# Side-chain swaps in a minibinder against a Vogesella DUF2218 protein

A phenylalanine borne on a strand stands out in the largely helical site on this target, a DUF2218 domain-containing protein from Vogesella. All structures and effects described here are predictions, not measurements, and real binding may differ.

Target sequence: MIHYHALVATPHAGTYLFKLCKHFARKVPVEFDAQRGQVCFPYGNCVLESDAAGLRLRSSGESLAQVQQVMAVLDSHLALITRQAPLQIVWQPD

Starting 66-residue binder: SEEADLAELRALLARDRERIARYIRNTVAELAAAGDEKGRREYEREAAGMEKKVFGFVDPRDIVNS

That phenylalanine, target Phe41, meets binder Phe57 in the starting design, which serves as the first lead. Each variant is built on the current lead and compared with it.

## 1. Arg19→Met/Ala47→Asp

Arg19→Met/Ala47→Asp is expected to reduce affinity sharply. In the lead, binder Arg19 on helix 1 grazes target Asp75 and Ser76, and Ala47 on helix 2 grazes target Ala65. The variant cannot be placed reliably. Losing a positive charge near Asp75 or adding a carboxylate beside Ala65 could each be responsible.

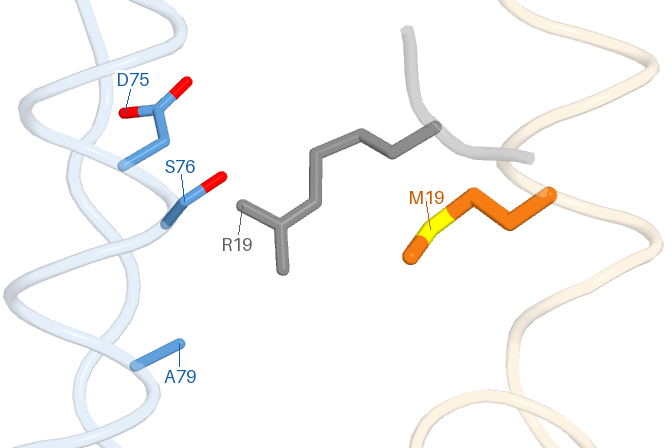
Arg19→Met overlaid on the lead's pose, with the old side chain gray, the new one orange and target Asp75, Ser76 and Ala79 blue. In every panel, a dashed line is a polar contact in that particular model; the description keeps to bonds found in a majority of the models.

## 2. Val54→Ile

Val54→Ile scores below the current lead. The valine, on binder helix 3, rests against target Ala72 and Val73, and the swap leaves the pose uncertain. Isoleucine is also hydrophobic and branched, so its extra carbon may simply lack room.

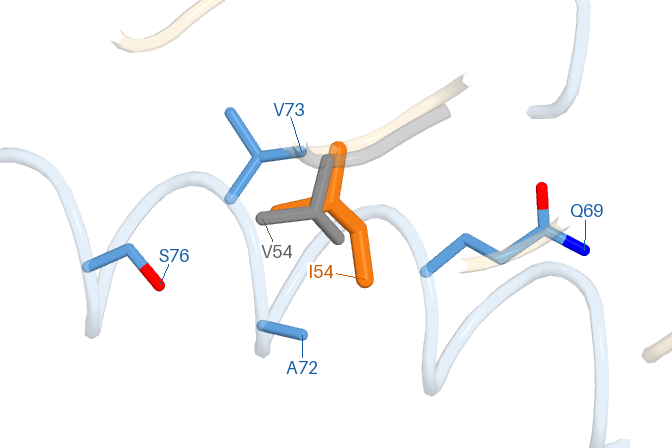
Val54→Ile beside target Gln69, Ala72, Val73 and Ser76.

## 3. Val54→Tyr/Asp62→Ser

Val54→Tyr/Asp62→Ser gives a much poorer predicted binder, with no dependable pose. Tyrosine may crowd target Ala72 and Val73, while serine cannot keep the salt bridges from the binder's loop residue Asp62 to target Arg26 and Lys27. The two costs cannot be separated.

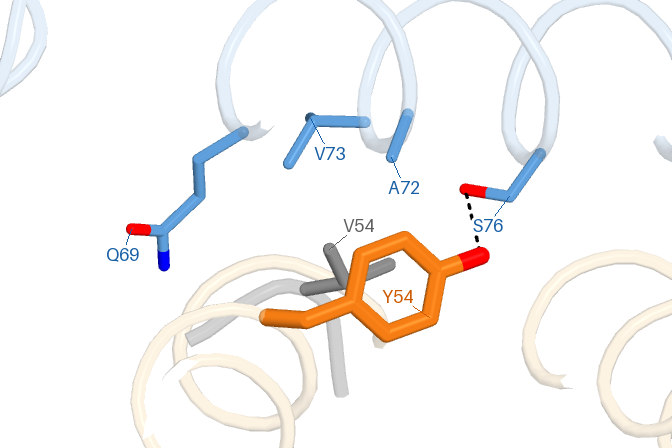
Val54→Tyr with target Gln69, Ala72, Val73 and Ser76.

## 4. Leu9→Gln

The predicted effect of Leu9→Gln is negative. Leu9, on binder helix 1, lies against target Leu80 and Arg83. The variant's placement is unclear, but a polar amide probably covers the target leucine less well than a hydrocarbon does.

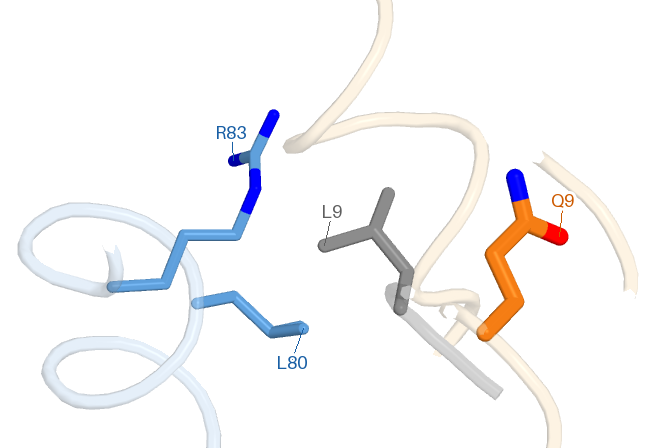
Leu9→Gln near target Leu80 and Arg83.

## 5. Leu12→Ser

Leu12→Ser makes the design less likely to bind, by the model. Binder Leu12 sits one turn beyond Leu9 and also covers target Leu80 and Arg83. No reliable complex emerges, plausibly because serine is too short and polar for this patch.

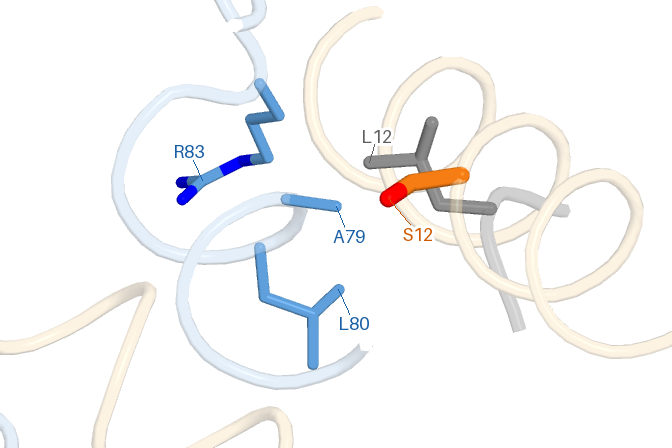
Leu12→Ser facing target Ala79, Leu80 and Arg83.

## 6. Glu46→Gln

Glu46→Gln is expected to reduce affinity. Glu46, on binder helix 2, hydrogen-bonds to target Ser63, whereas the variant has no trustworthy pose. Glutamine has nearly the same shape, which suggests that the charged carboxylate is the better partner here.

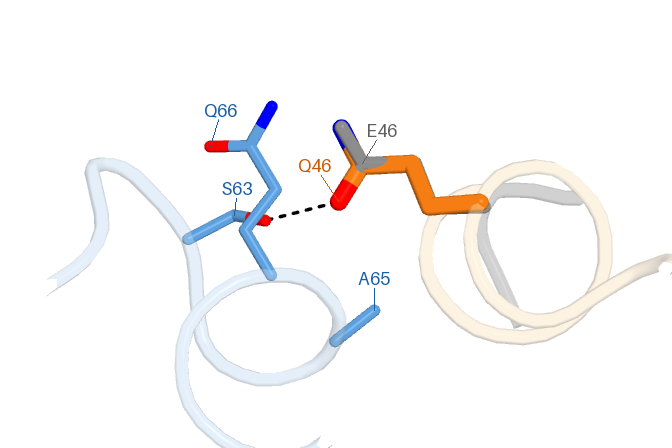
Glu46→Gln alongside target Ser63, Ala65 and Gln66.

## 7. Asp16→Asn/Phe57→Asn

Asp16→Asn/Phe57→Asn scores far below the current lead, still the starting design. Binder Asp16 on helix 1 hydrogen-bonds to target Ser76, and Phe57 on helix 3 nestles among target Lys27, Val28, Phe41, Tyr43 and Val73. The variant does not dock convincingly. Emptying that largely hydrophobic pocket is a likely cause, although neither swap is tested alone.

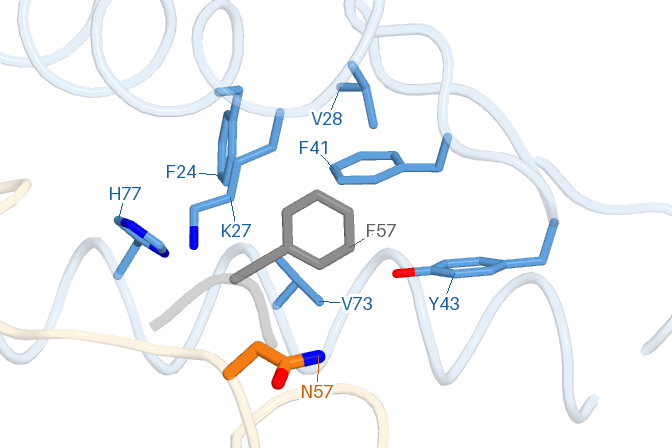
Phe57→Asn overlaid on the lead's pose, among target Phe24, Lys27, Val28, Phe41, Tyr43, Val73 and His77.

## 8. Asp5→Glu/Lys53→Arg

Asp5→Glu/Lys53→Arg is expected to enhance affinity, and both swaps are carried forward. On binder helix 1, Asp5 has no lasting contact, but the longer Glu5 reaches target Arg83 and forms a salt bridge. On helix 3, Arg53 keeps lysine's packing against target Gln69 and adds a hydrogen bond. Either gain could offset the lost salt bridge between binder Asp62 and target Lys27.

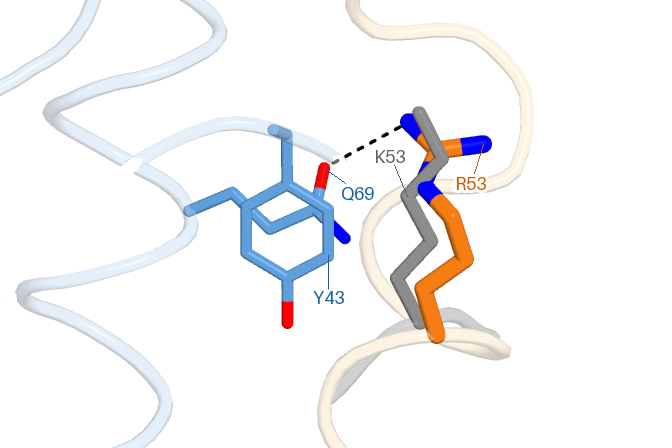
Lys53→Arg with target Tyr43 and Gln69.

## 9. Thr27→Ser

Thr27→Ser scores level with the current lead and is not kept. Thr27, on binder helix 1, only brushes target Leu64 and Gln68 in this lead. Serine hydrogen-bonds to Gln68, while binder Glu5 loses its packing against target Arg83, so the changes may cancel.

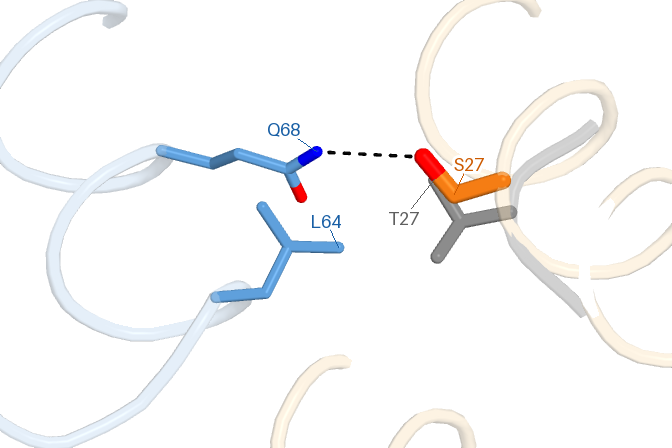
Thr27→Ser beside target Leu64 and Gln68.

## 10. Ile63→Phe

Ile63→Phe gives a much better predicted binder, which becomes the current lead. In the binder's C-terminal loop, Ile63 touches target His23, His77 and Leu80. Phenylalanine keeps these, reaches Ile81 and adds a backbone hydrogen bond to Arg83, so the broad ring appears to fill this surface better.

Elsewhere, binder Met50, Phe57 and Ser66 gain contacts with target Gln68, His77 and Arg83, respectively. Binder Gly56 loses a backbone hydrogen bond to target Lys27, and Val58 parts from target Leu80.

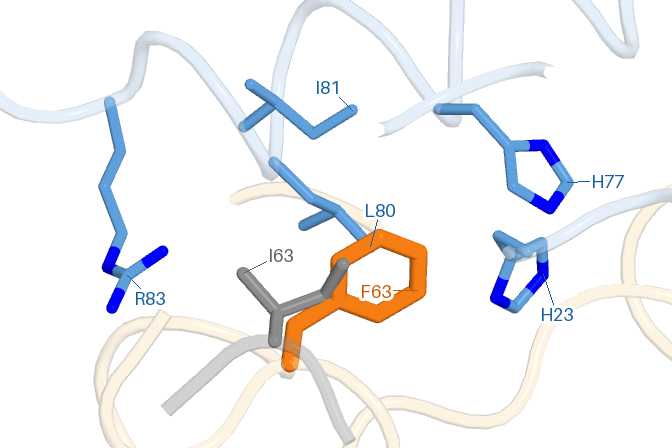
Ile63→Phe among target His23, His77, Leu80, Ile81 and Arg83.

## 11. Ser66→Gln

The predicted effect of Ser66→Gln is neutral, so serine stays. The binder's last residue trades a hydrogen bond to target Arg83 for a glancing contact with target His23, suggesting that this bond contributes little.

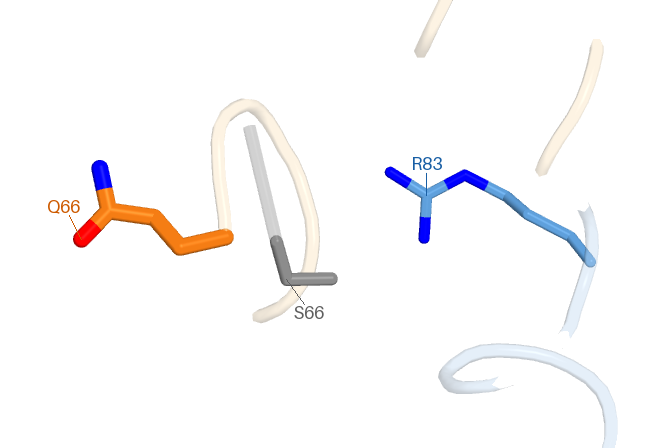
Ser66→Gln with target Arg83.

## 12. Glu46→Met/Phe63→Arg

With Glu46→Met/Phe63→Arg, the design is far less likely to bind, by the model, and its pose is unresolved. Methionine gives up the carboxylate that bonds to target Ser63. Arginine replaces the ring lying on target Leu80 and Ile81 with a positive charge near Arg83. Both swaps may contribute.

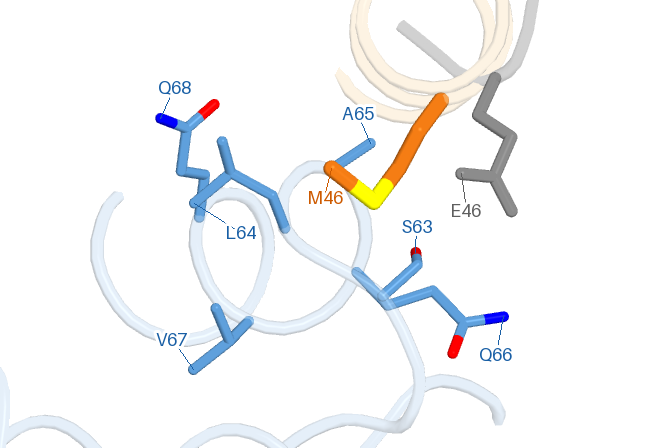
Glu46→Met overlaid on the lead's pose, beside target Ser63 through Gln68.

## 13. Ser66→Trp

Ser66→Trp yields a poorer predicted binder. The terminal tryptophan settles against target Lys19 and Ile81 and forfeits the hydrogen bond to Arg83. Glutamine loses that bond without penalty, so the contacts alone do not explain the decline.

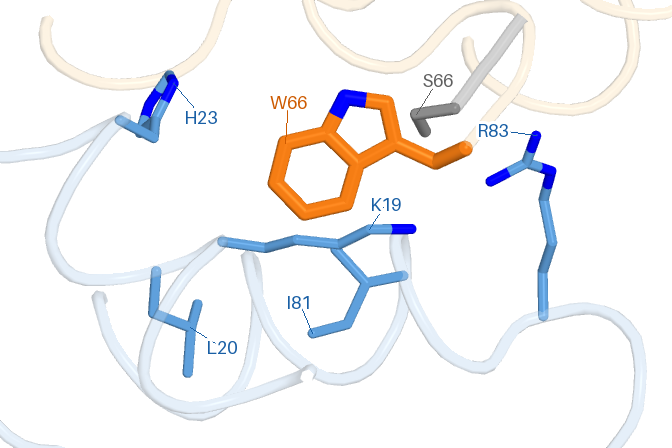
Ser66→Trp near target Lys19, Leu20, His23, Ile81 and Arg83.

## 14. Tyr23→Arg

Tyr23→Arg scores above the current lead and is adopted. From binder helix 1, both side chains lean on target Gln68, but arginine also forms a salt bridge with target Asp75. A long, positively charged side chain seems to suit this acidic neighborhood.

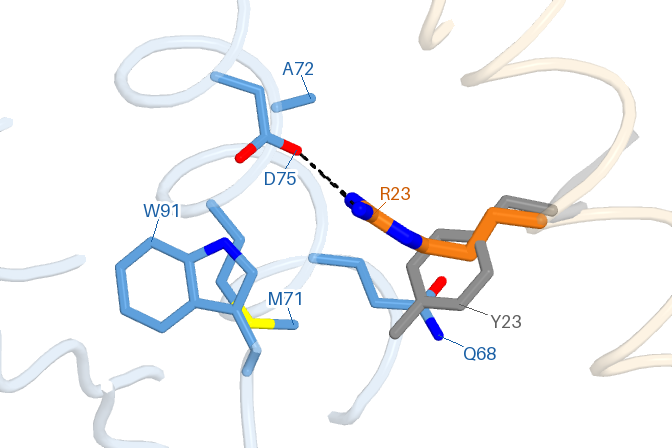
Tyr23→Arg facing target Gln68, Met71, Ala72, Asp75 and Trp91.

## 15. Arg25→Met/Gly56→Asp

Arg25→Met/Gly56→Asp leaves predicted affinity about the same, and neither swap is kept. These positions, on binder helices 1 and 3, have no persistent target contact before or after, which may explain their tolerance of altered charge.

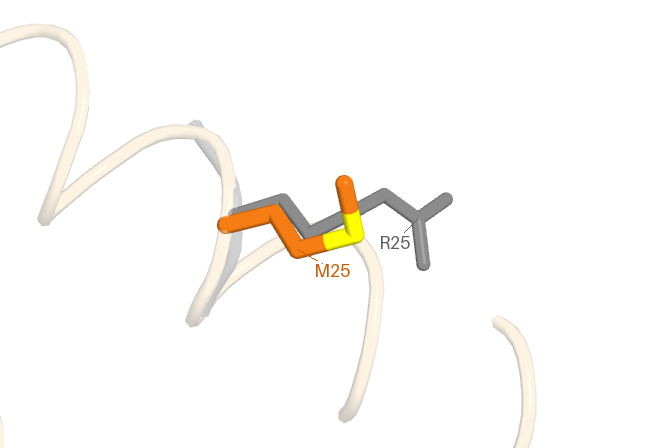
Arg25→Met, with no target residue close enough to draw.

## 16. Leu12→Ile/Ile20→Leu

The predicted effect of Leu12→Ile/Ile20→Leu is positive, and this variant becomes the current lead. On binder helix 1, Ile12 retains target Leu80 and Arg83 and adds Ala79, while Leu20 stays on target Ala72. Binder Val54 also gains contact with target Gln69. Only the branching changes, which points to a closer fit, though neither swap can be credited alone.

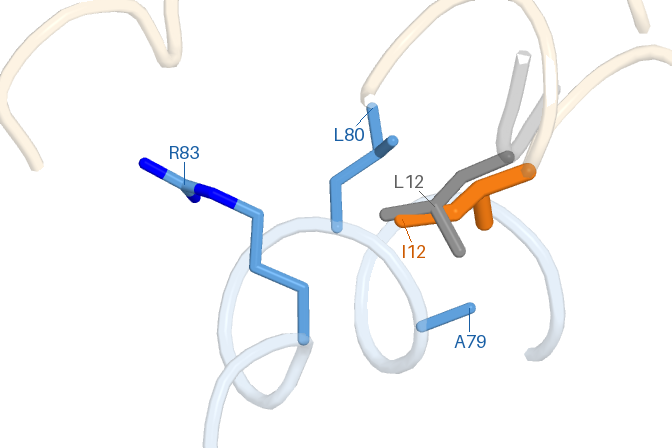
Leu12→Ile against target Ala79, Leu80 and Arg83.

## 17. Val64→Leu

Val64→Leu scores about even with the current lead and is set aside. Neither side chain engages the target steadily from this binder loop position. Binder Arg19 and Thr27 lose their packing against target Gln88 and Leu64, respectively, at no evident cost.

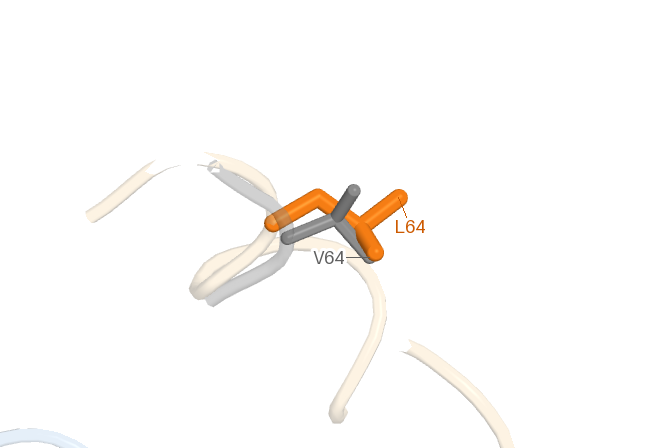
Val64→Leu, with no target residue near enough to show.

## 18. Leu9→Trp/Arg23→Tyr

Leu9→Trp/Arg23→Tyr is expected to reduce affinity greatly. Binder Trp9 still covers target Leu80 and Arg83, but Arg83 loses its salt bridge with binder Glu5 and its backbone hydrogen bond with Phe63. Binder Tyr23 only skims target Gln68, where arginine packs, and Asp62 regains its bridge to target Lys27. Undoing the favorable swap of variant 14 probably accounts for some of the loss, and the bulky indole may add to it by disturbing Arg83.

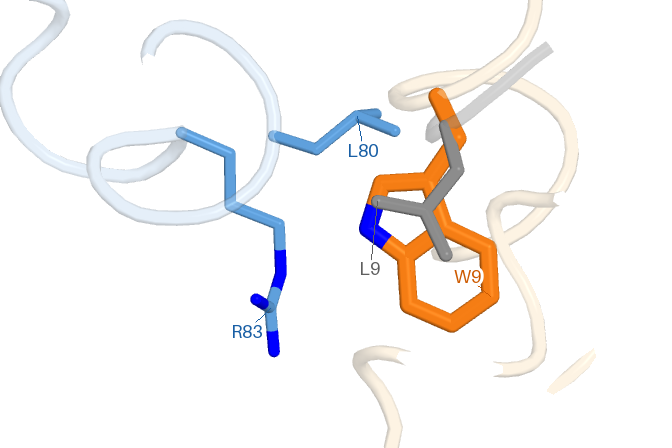
Leu9→Trp beside target Leu80 and Arg83.

## What the target wants from a binder

Variant 16 is the best overall and scores far above the start. It carries Asp5→Glu/Leu12→Ile/Ile20→Leu/Tyr23→Arg/Lys53→Arg/Ile63→Phe.

Final sequence: SEEAELAELRAILARDRERLARRIRNTVAELAAAGDEKGRREYEREAAGMEKRVFGFVDPRDFVNS

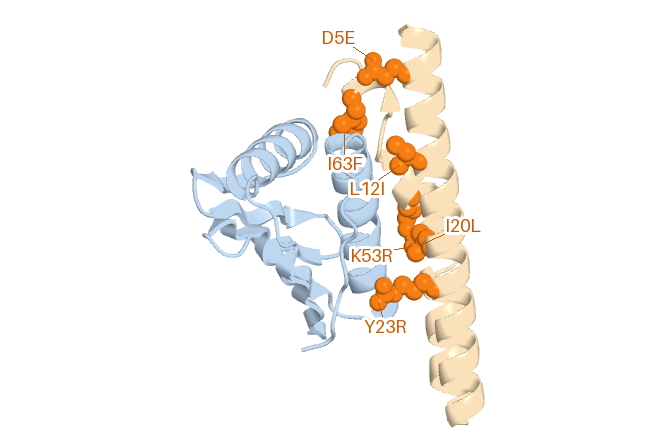
The final complex, with the target pale blue, the binder pale orange and side chains that differ from the start as orange spheres.

The predictions favor two aromatic anchors: binder Phe57 in the pocket around target Phe41, and Phe63 against target His23, His77, Leu80 and Ile81. Medium-sized aliphatic side chains at binder positions 9, 12, 13 and 20 cover the target helix from Ala72 to Leu80, and position 54 does best with a compact valine.

Around this core, the predictions favor long, charged side chains: binder Glu5 by target Arg83, Glu46 by Ser63, Arg53 by Gln69 and Arg23 by Gln68. Glu5 and Arg53 are supported only as a pair, and the salt bridge from Arg23 to target Asp75 does not persist in the final model.

The model disfavors polar side chains at binder positions 9 and 12, extra bulk at 54, loss of charge at 46 and tryptophan at 66. Paired swaps also caution against tryptophan at 9 and polar or charged replacements for either anchor.